# Fitting an antibody Fv to a Pseudomonas phage Gp36 family protein

This site on a Gp36 family protein from a Pseudomonas phage posed a problem of mixed chemistry. A short helix placed carboxylates beside hydrophobic side chains, so the antibody had to accommodate charge and cover a nonpolar surface within a small area. Nothing was assayed: all structures and effects on binding were predicted by a model.

Target sequence: MTITIEDFIVAFGSDDIPLAPDGQPDQAKVDWSINAALGTANAYLHAVGLSAYDQNVQSSVKLRILDLARYELNPDHVTDLIKERKADAIKFFGDVGTGRAKLFAETGEGSKNGGFRNVKIERC

Starting Fv: VH: EVQLVESGGGLVQPGGSLRLSCAASGFTLSSYFIHWVRQAPGKGLEWVASIFPDYSIRYYADSVKGRFTISADTSKNTAYLQMNSLRAEDTAVYYCARRSELFYGSFDYWGQGTLVTVSS VL: DIQMTQSPSSLSASVGDRVTITCRASQSRVLNAAWYQQKPGKAPKLLIYSTNNRPSGVPSRFSGSRSGTDFTLTISSLQPEDFATYYCQQVKYYPRTFGQGTKVEIK

A model of the two together, with the target as the first chain:
């Protein structure tokens, strides 16, 4: 999955991004935080044969990864909202990784208990 | 339908200035990254600058930093490229392009381009 | 800065031929590329996004793939309207960078 500093800025603005020497949002720090978030998401998705690095993942999965990246970016300035969204993202990926996510509860394909469908990328 | 239309190109002497316009229709320009990309005659594509108007975020290629300024007027749904201290190597067709939300950062819509010629 | 190096710079092929264009990223952190088609006197048109996906309206004969730092555009059966120049682009990092282009000519 390709997630960029532009995706972050569209979702959240730039207030949470440290500035580079040129006074613009620091691309390297955002890229680092996105890579950390992708690694976290991938730990759960791998359990069900998915990859966070797969390009065919829904926009809602992209936003969950961005929520994790926002949390990682400024650990010293984390608001209650940022903490809550990080926790919601971890629960979402945990439910996907254990097959408990409601999105796939009706299908018999590949879920163990409670049903689960693979997430696919959809155009907005 | 989504459209981008560039204007303001022309012939200018070295050291001169031009302002290019990129008029958007079919979408709210201020909610997207807008990019300028140029193509010298017979050459490839070169990224020049970008803007996200809602937060006034701007990025520039090193070849144009300090000489070019990207801006937007949200009331006119239009982006601008102010080009100062023009050089012969700035001669190109200038395109504006929209960063896609759906296509993972690729440029889904391009204008027709406007030609800038810098020559004595 | 990330360099995208295309090969070949030009090629000639017959209608119906399979054509392959390669784009190499200078760094392994480049995981995705876009491809654009440009006909003479026209703006570029998005052909492939995220390495291997087609926007609506792009014919199925166009496909893309990645192996390591090498990105490939394939035209499975070349048509007369495919006479154009093709550009790859890395889409993540500033400055945005394109390949130098590959001109496809039909014999």
């Amino acid at each position: 999955m390709t997630i960029t500093i532009e995706d972050f800025i569209v979702a959240f603005g730039s207030d949470d991004i440290p500035l580079a020497p040129d006074g613009q949002p620091d691309q390297a720090k955002v890229d680092w935080s996105i890579n950390a978030a992708l690694g976290t998401a991938n730990a759960y998705l791998h359990a069900v044969g998915l990859s966070a690095y797969d390009q065919n993942v829904q926009s809602s999965v992209k936003l969950r990864i961005l929520d994790l990246a926002r949390y990682e970016l400024n650990p010293d300035h984390v608001t209650d909202l940022i903490k809550e969204r990080k926790a919601d993202a971890i629960k979402f990926f945990g439910d996907v990784g254990t097959g408990r996510a409601k999105l796939f509860a009706e299908t018999g394909e590949g879920s163990k208990n409670g049903g689960f469908r693979n997430v696919k990328i959809e155009r907005c | 339908e989504v459209q981008l239309v560039e204007s303001g190109g022309g012939l200018v002497q070295p050291g001169g200035s031009l302002r290019l316009s990129c008029a958007a229709s079919g979408f709210t320009l201020s909610s997207y990254f807008i990019h300028w990309v140029r193509q010298a005659p017979g050459k490839g594509l070169e990224w020049v600058a970008s803007i996200f108007p809602d937060y006034s975020i701007r990025y520039y290629a090193d070849s144009v930093k300090g000489r070019f300024t990207i801006s937007a007027d949200t009331s006119k749904n239009t982006a601008y490229l102010q080009m100062n201290s023009l050089r012969a190597e700035d001669t190109a067709v200038y395109y504006c392009a929209r960063r896609s939300e759906l296509f993972y950062g690729s440029f889904d819509y391009w204008g027709q381009g406007t030609l800038v010629t810098v020559s004595s | 800065d990330i360099q995208m190096t295309q090969s070949p710079s030009s090629l000639s092929a017959s209608v119906g031929d399979r054509v392959t264009i390669t784009c190499r990223a200078s760094q392994s952190r480049v995981l995705n590329a876009a491809w654009y088609q440009q006909k003479p006197g026209k703006a570029p048109k998005l052909l492939i996004y995220s390495t291997n996906n087609r926007p609506s309206g792009v014919p199925s004969r166009f496909s893309g793939s990645r192996s390591g730092t090498d990105f490939t555009l394939t035209i499975s059966s070349l048509q007369p309207e495919d006479f154009a120049t093709y550009y790859c682009q890395q889409v993540k990092y500033y400055p945005r960078t394109f390949g130098q282009g590959t001109k496809v000519e039909i014999k």

Numbering is sequential along each chain. Antibody residues are marked VH or VL, and unmarked residues belong to the target. Each variant was made from, and compared with, the best design so far, called the template.

At the start, Glu6 was held by salt bridges from VH Arg99 and VL Arg96 and hydrogen bonds from VH His35 and VL Tyr94. VH Phe33 and VH Phe52 covered Ile9 and Val10.

## The helix face and surrounding loops

Predicted engagement of the target waned sharply with VH Tyr104 to Asp and VL Arg54 to Leu. Neither original residue had a steady contact, and the new aspartate only grazed Thr2. The Fv shifted, bringing VH Phe103 against Lys62 but breaking the hydrogen bond from VH His35 to Glu6, which may have contributed to the loss.

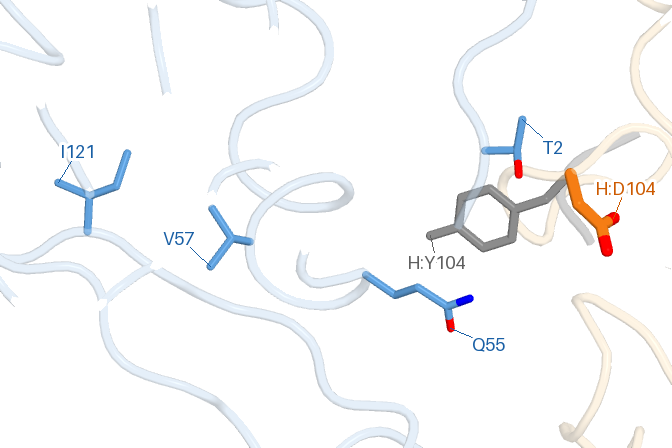
VH Tyr104 to Asp near Thr2 and Gln55, with the old side chain gray, the new one orange and target residues blue. The close-ups each come from a single predicted structure, whose polar contacts are dashed; the text counts only contacts that most of the models share.

Once VH Phe33 to Lys, VH Tyr104 to Gly, VL Arg54 to Tyr and VL Ser56 to Met were in the sequence, expected affinity was far lower. The complex could not be modelled reliably. Only VH Phe33 had been in steady contact, against Glu6, Ile9 and Val10, so replacing its ring with a charged chain was the likeliest cause.

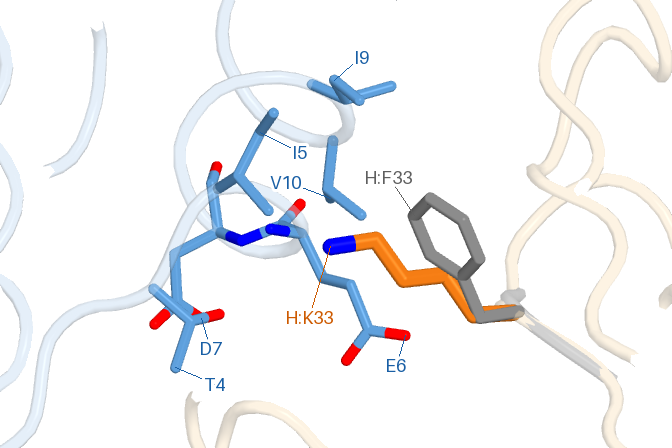
VH Phe33 to Lys, overlaid on the template's pose, near Glu6, Ile9 and Val10.

Once VH Phe52 to Tyr and VL Arg96 to Tyr were made, the modelled interaction was severely undermined. No dependable binding geometry emerged. The first mutation kept a ring suited to Ile9 and Val10, whereas the second removed a positive partner of Glu6 and seemed the more damaging.

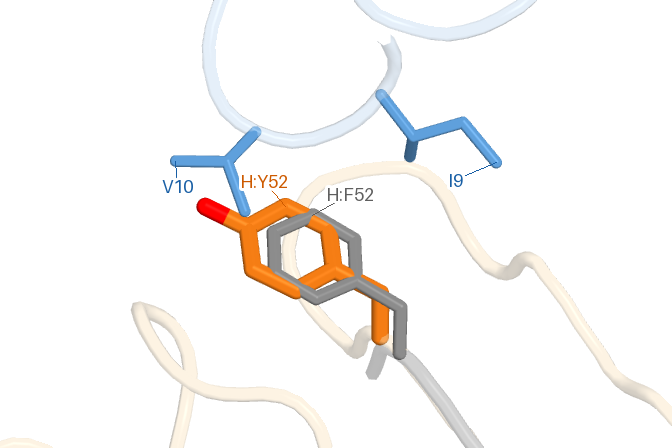
VH Phe52 to Tyr beside Ile9 and Val10.

## The N-terminus and the flanks of the helix

With VH Ser31 to Asp and VL Leu31 to Asp, predicted binding went up. VH position 31 stayed out of steady contact. At VL position 31, where leucine had no regular partner, the carboxylate formed a hydrogen bond to Thr2. This plausibly helped, although VL Lys92 lost its bond to the Ile3 backbone. The pair became the template.

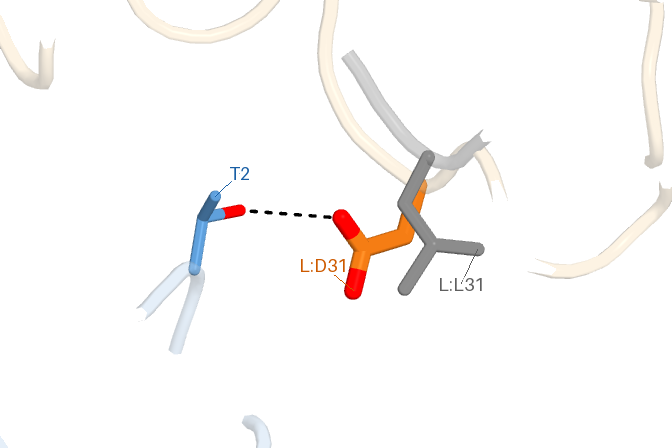
VL Leu31 to Asp beside Thr2.

Computed affinity following VH Tyr59 to Lys and VL Tyr49 to Ile decreased greatly. VH Tyr59 had hydrogen-bonded to the Pro25 backbone, while lysine merely brushed Gln24 and Pro25. VL position 49 had no steady contact either way, which pointed to the lost bond.

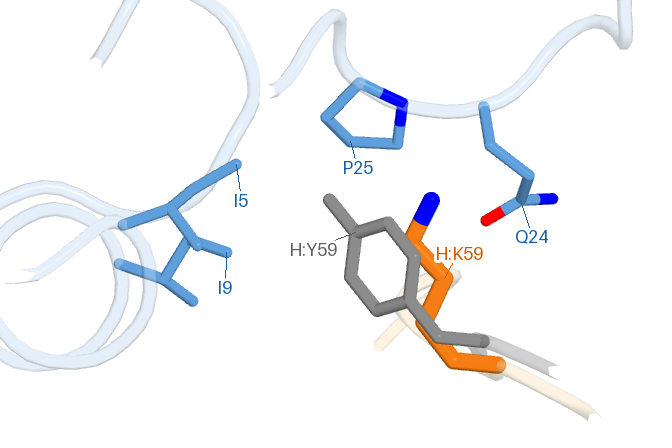
VH Tyr59 to Lys near Gln24 and Pro25.

Against the template, VH Glu101 to Gly with VL Arg54 to Phe was predicted to bind more weakly. The glutamate had only skimmed Asp7, glycine skimmed Asp7 and Lys62, and VL position 54 remained uninvolved. As the Fv moved, VL Asp31 and VL Lys92 bonded to the Met1 backbone, but VL Asn32 released Thr2 and VL Tyr94 left Ile5. Removing an acid near Asp7 apparently did not offset this rearrangement.

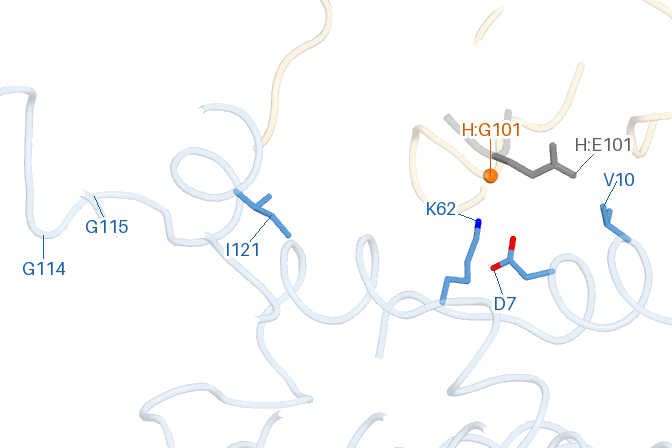
VH Glu101 to Gly near Asp7 and Lys62.

Modelled engagement waned steeply with VH Asp31 to Ser, VH Phe33 to Ser, VH Gly105 to Ala and VL Asp31 to Leu. The Fv could not be placed with confidence. Leucine could not keep the Thr2 hydrogen bond, and serine was probably too small and polar to cover Ile9 and Val10 as VH Phe33 had.

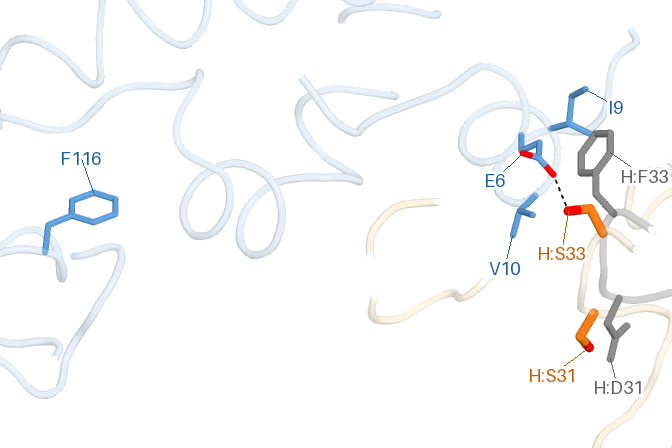
VH Phe33 to Ser and VH Asp31 to Ser, with Glu6, Ile9 and Val10.

With VH Tyr55 to Thr, VH Arg99 to Glu, VL Ser50 to Arg and VL Val91 to Leu in place, expected affinity was much lower. The modelled complex was again unreliable. VH Tyr55 had rested on Gly13 and VL Ser50 had bonded to Gln55, but the strongest suspect was the charge reversal, which replaced the salt-bridge partner of Glu6 and Asp7 with another acid.

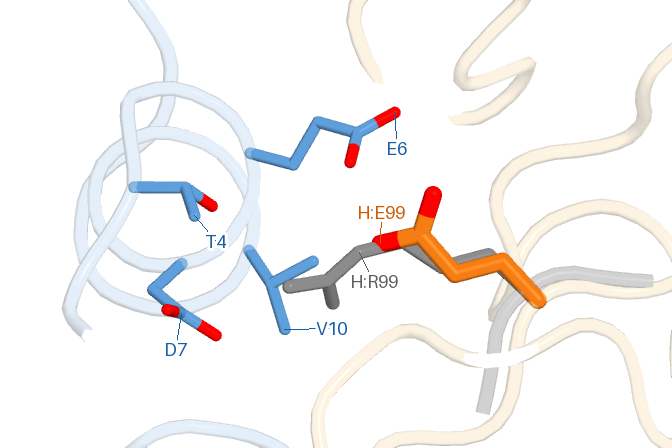
VH Arg99 to Glu, overlaid on the template's pose, near Thr4, Glu6 and Asp7.

## CDR-H2 and the edge of CDR-H3

Once VH Phe52 to Tyr and VH Ile57 to Val were made, the predicted interaction was strengthened. Tyrosine kept the packing on Ile9 and Val10, while the shorter valine retained Ile9 and gave up Ser14. The Fv resettled, and framework VH Lys65 formed a salt bridge with Asp22. Both mutations were carried forward. Tyrosine's acceptability here suggested that VL Arg96 to Tyr had caused the earlier loss.

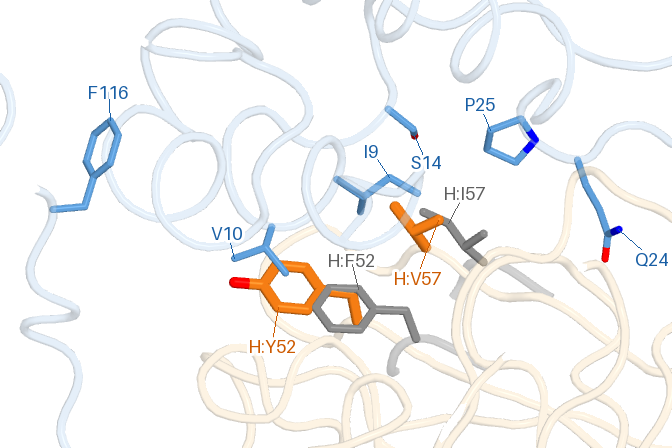
VH Ile57 to Val and VH Phe52 to Tyr, with Ile9, Val10, Ser14 and Pro25.

For VH Tyr104 to Asp with VL Val30 to Thr, computed binding went down. In this template the tyrosine lay against Gln55; aspartate met Thr2 instead, and the binding geometry changed. VL position 30 made no steady contact before or after.

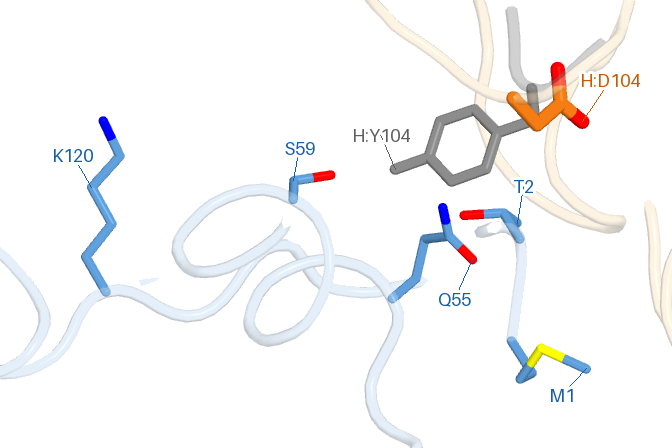
VH Tyr104 to Asp near Thr2 and Gln55.

Predicted affinity following VH Tyr104 to Gln and VL Ser50 to Lys decreased. Glutamine left Gln55 and only grazed Ser59, while lysine replaced the serine's hydrogen bond to Gln55 with simple packing. The Fv also shifted, and either altered contact could have mattered.

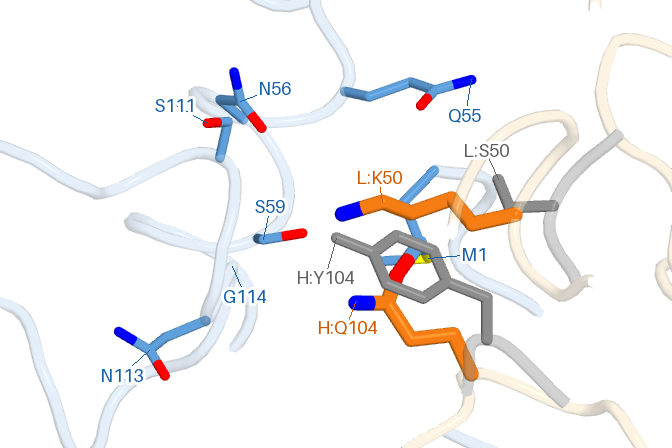
VH Tyr104 to Gln and VL Ser50 to Lys near Gln55 and Ser59.

Relative to the template, VH Tyr55 to Gly with VH Tyr104 to Asp was a weaker binder in the model. Glycine gave up the ring's packing on Phe12 and Gly13, and aspartate traded Gln55 for a glancing contact with Thr2. The repositioned Fv gained a backbone hydrogen bond from VH Arg58 to Gln24, apparently insufficient compensation.

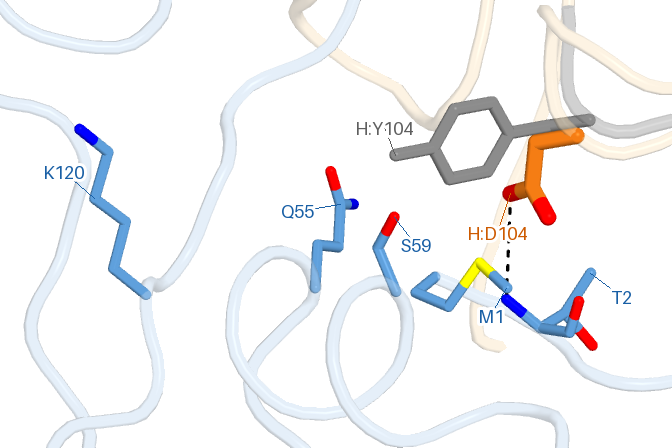
VH Tyr104 to Asp, with Met1, Thr2 and Gln55.

Predicted engagement intensified with VH Asp54 to Lys, VH Arg58 to Thr, VH Tyr104 to Asp and VH Ser106 to Ala. This time the aspartate lay against Met1. Threonine touched Gln24 and Pro25 lightly, and VH positions 54 and 106 had no steady partners. These contacts did not explain the gain, and the aspartate's earlier appearances argued against crediting it alone. All four mutations entered the template.

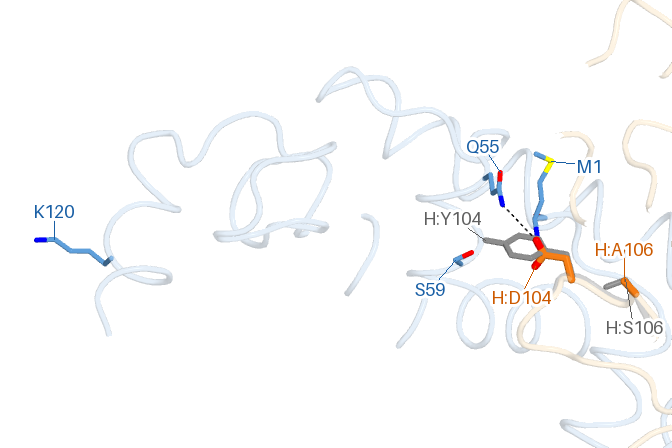
VH Tyr104 to Asp and VH Ser106 to Ala, with Met1, Gln55 and Ser59.

## The Glu6 pocket and its aromatic border

Once VH Thr58 to Ile, VH Tyr59 to Leu, VH Arg99 to Ile and VL Arg96 to Tyr were present, expected affinity was far lower. Leucine still packed on Pro25 but could not hydrogen-bond to it. Both arginines' salt bridges vanished, as did the VH His35 bond to Glu6. The new tyrosine did hydrogen-bond to Glu6, but a neutral hydroxyl was probably a poor substitute for positive charge.

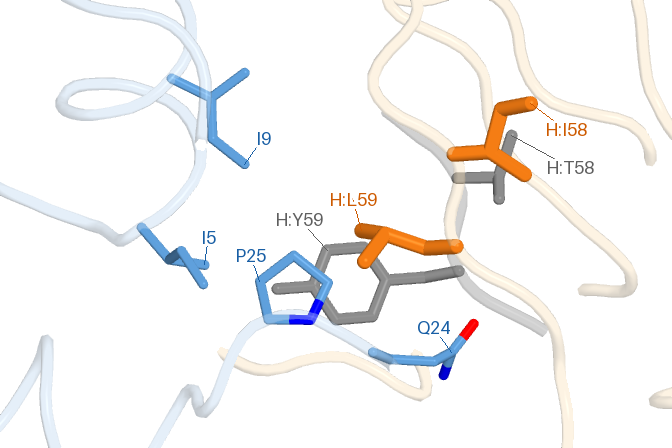
VH Tyr59 to Leu and VH Thr58 to Ile near Gln24 and Pro25.

With VH Val57 to Ile, VH Tyr59 to Asp, VH Asp104 to Asn and VL Tyr94 to Arg, the modelled interaction was heavily undermined. Isoleucine and aspartate both lost Pro25, and asparagine left Met1. Arginine kept the backbone bond to Gln27 but neither the ring's packing on Ile5 and Glu6 nor its hydrogen bond to Glu6. VH His35 also released Glu6. Extra positive charge seemed unable to replace a fitted ring.

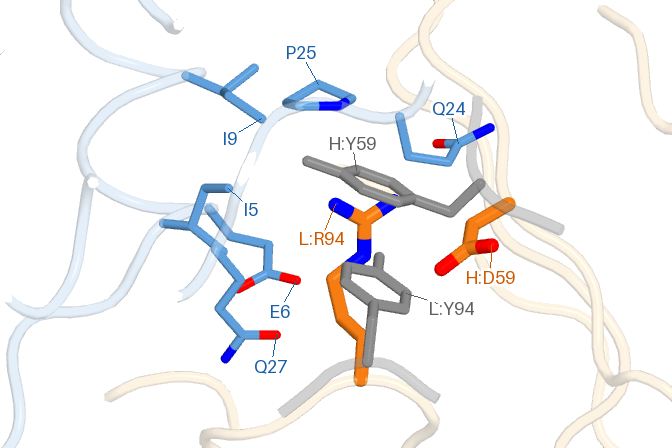
VL Tyr94 to Arg and VH Tyr59 to Asp, with Ile5, Glu6, Pro25 and Gln27.

For VH Phe33 to Asn with VL Tyr93 to Thr, predicted binding went down sharply. Asparagine lost Ile9 and Val10 and hardly reached Glu6, while threonine only brushed Gln27 and target Asp31, where the ring had packed. VH His35, VH Tyr52 and VH Tyr59 also lost contacts, suggesting a wider loosening that a new salt bridge from VL Arg29 to target Asp31 did not offset.

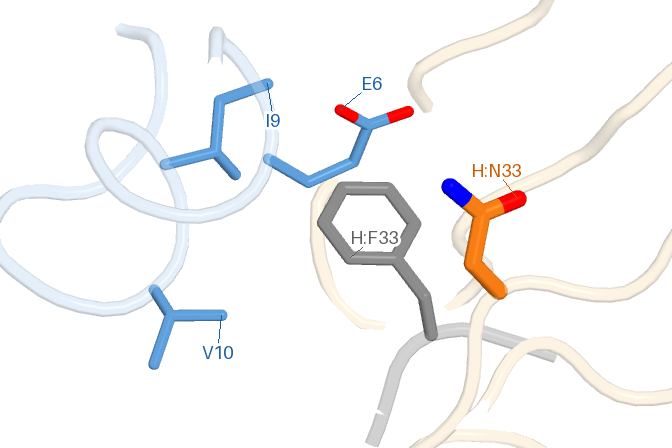
VH Phe33 to Asn beside Glu6, Ile9 and Val10.

Computed affinity following VH Tyr55 to Phe, VH Val57 to Ile, VL Arg29 to Pro and VL Ser50 to Thr decreased. Phenylalanine kept Gly13 but lost Phe12, isoleucine matched valine's contacts, and proline dropped a faint contact with target Asp31. Threonine remained marginal, and VH Tyr60 lost its backbone bond to Gln24. Several small losses may have added up.

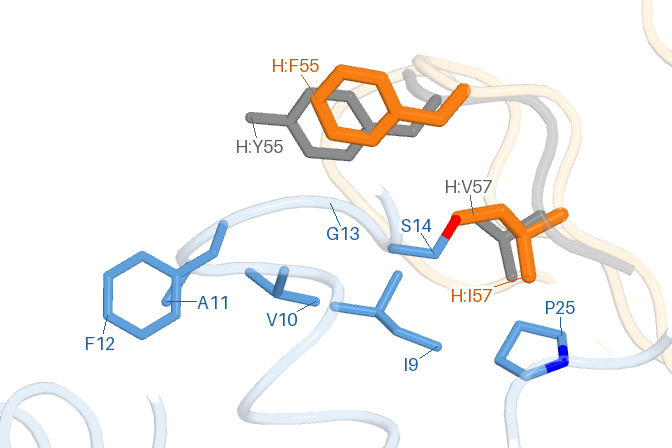
VH Val57 to Ile and VH Tyr55 to Phe, with Ile9, Phe12, Gly13 and Pro25.

## The whole interface

The best design carried VH Ser31 to Asp, VH Phe52 to Tyr, VH Asp54 to Lys, VH Ile57 to Val, VH Arg58 to Thr, VH Tyr104 to Asp, VH Ser106 to Ala and VL Leu31 to Asp. It was predicted to bind far better than the starting Fv, with a confidently modelled interface.

Final Fv: VH: EVQLVESGGGLVQPGGSLRLSCAASGFTLSDYFIHWVRQAPGKGLEWVASIYPKYSVTYYADSVKGRFTISADTSKNTAYLQMNSLRAEDTAVYYCARRSELFDGAFDYWGQGTLVTVSS VL: DIQMTQSPSSLSASVGDRVTITCRASQSRVDNAAWYQQKPGKAPKLLIYSTNNRPSGVPSRFSGSRSGTDFTLTISSLQPEDFATYYCQQVKYYPRTFGQGTKVEIK

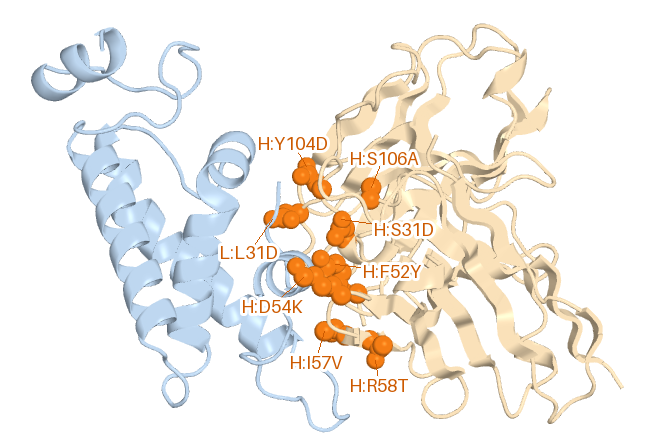
The final complex, with the target pale blue, the Fv pale orange and side chains that differ from the start as orange spheres.

## What the target asks of a binder

The predictions favored surrounding Glu6 with positive charge from VH Arg99 and VL Arg96 and hydrogen bonds from VH His35 and VL Tyr94, with VH Arg99 also pairing with Asp7. Beside this pocket, they favored aromatic cover for Ile9 and Val10 from VH Phe33 and VH Tyr52, with compact VH Val57 alongside.

On the flanks, they favored tyrosines: VH Tyr59 for its ring and hydrogen bond at Pro25, VH Tyr55 over Phe12 and Gly13, and VL Tyr93 against Gln27 and target Asp31. Polar contacts from VL Asp31 to Thr2 and VH Lys65 to Asp22 accompanied predicted gains, while VH Asp104 appeared to depend on context.

The predictions argued against neutralizing or reversing the arginines at Glu6, putting polar or charged residues at VH position 33, and stripping away the flanking rings. Because every variant combined mutations, these preferences remain inferences rather than isolated effects.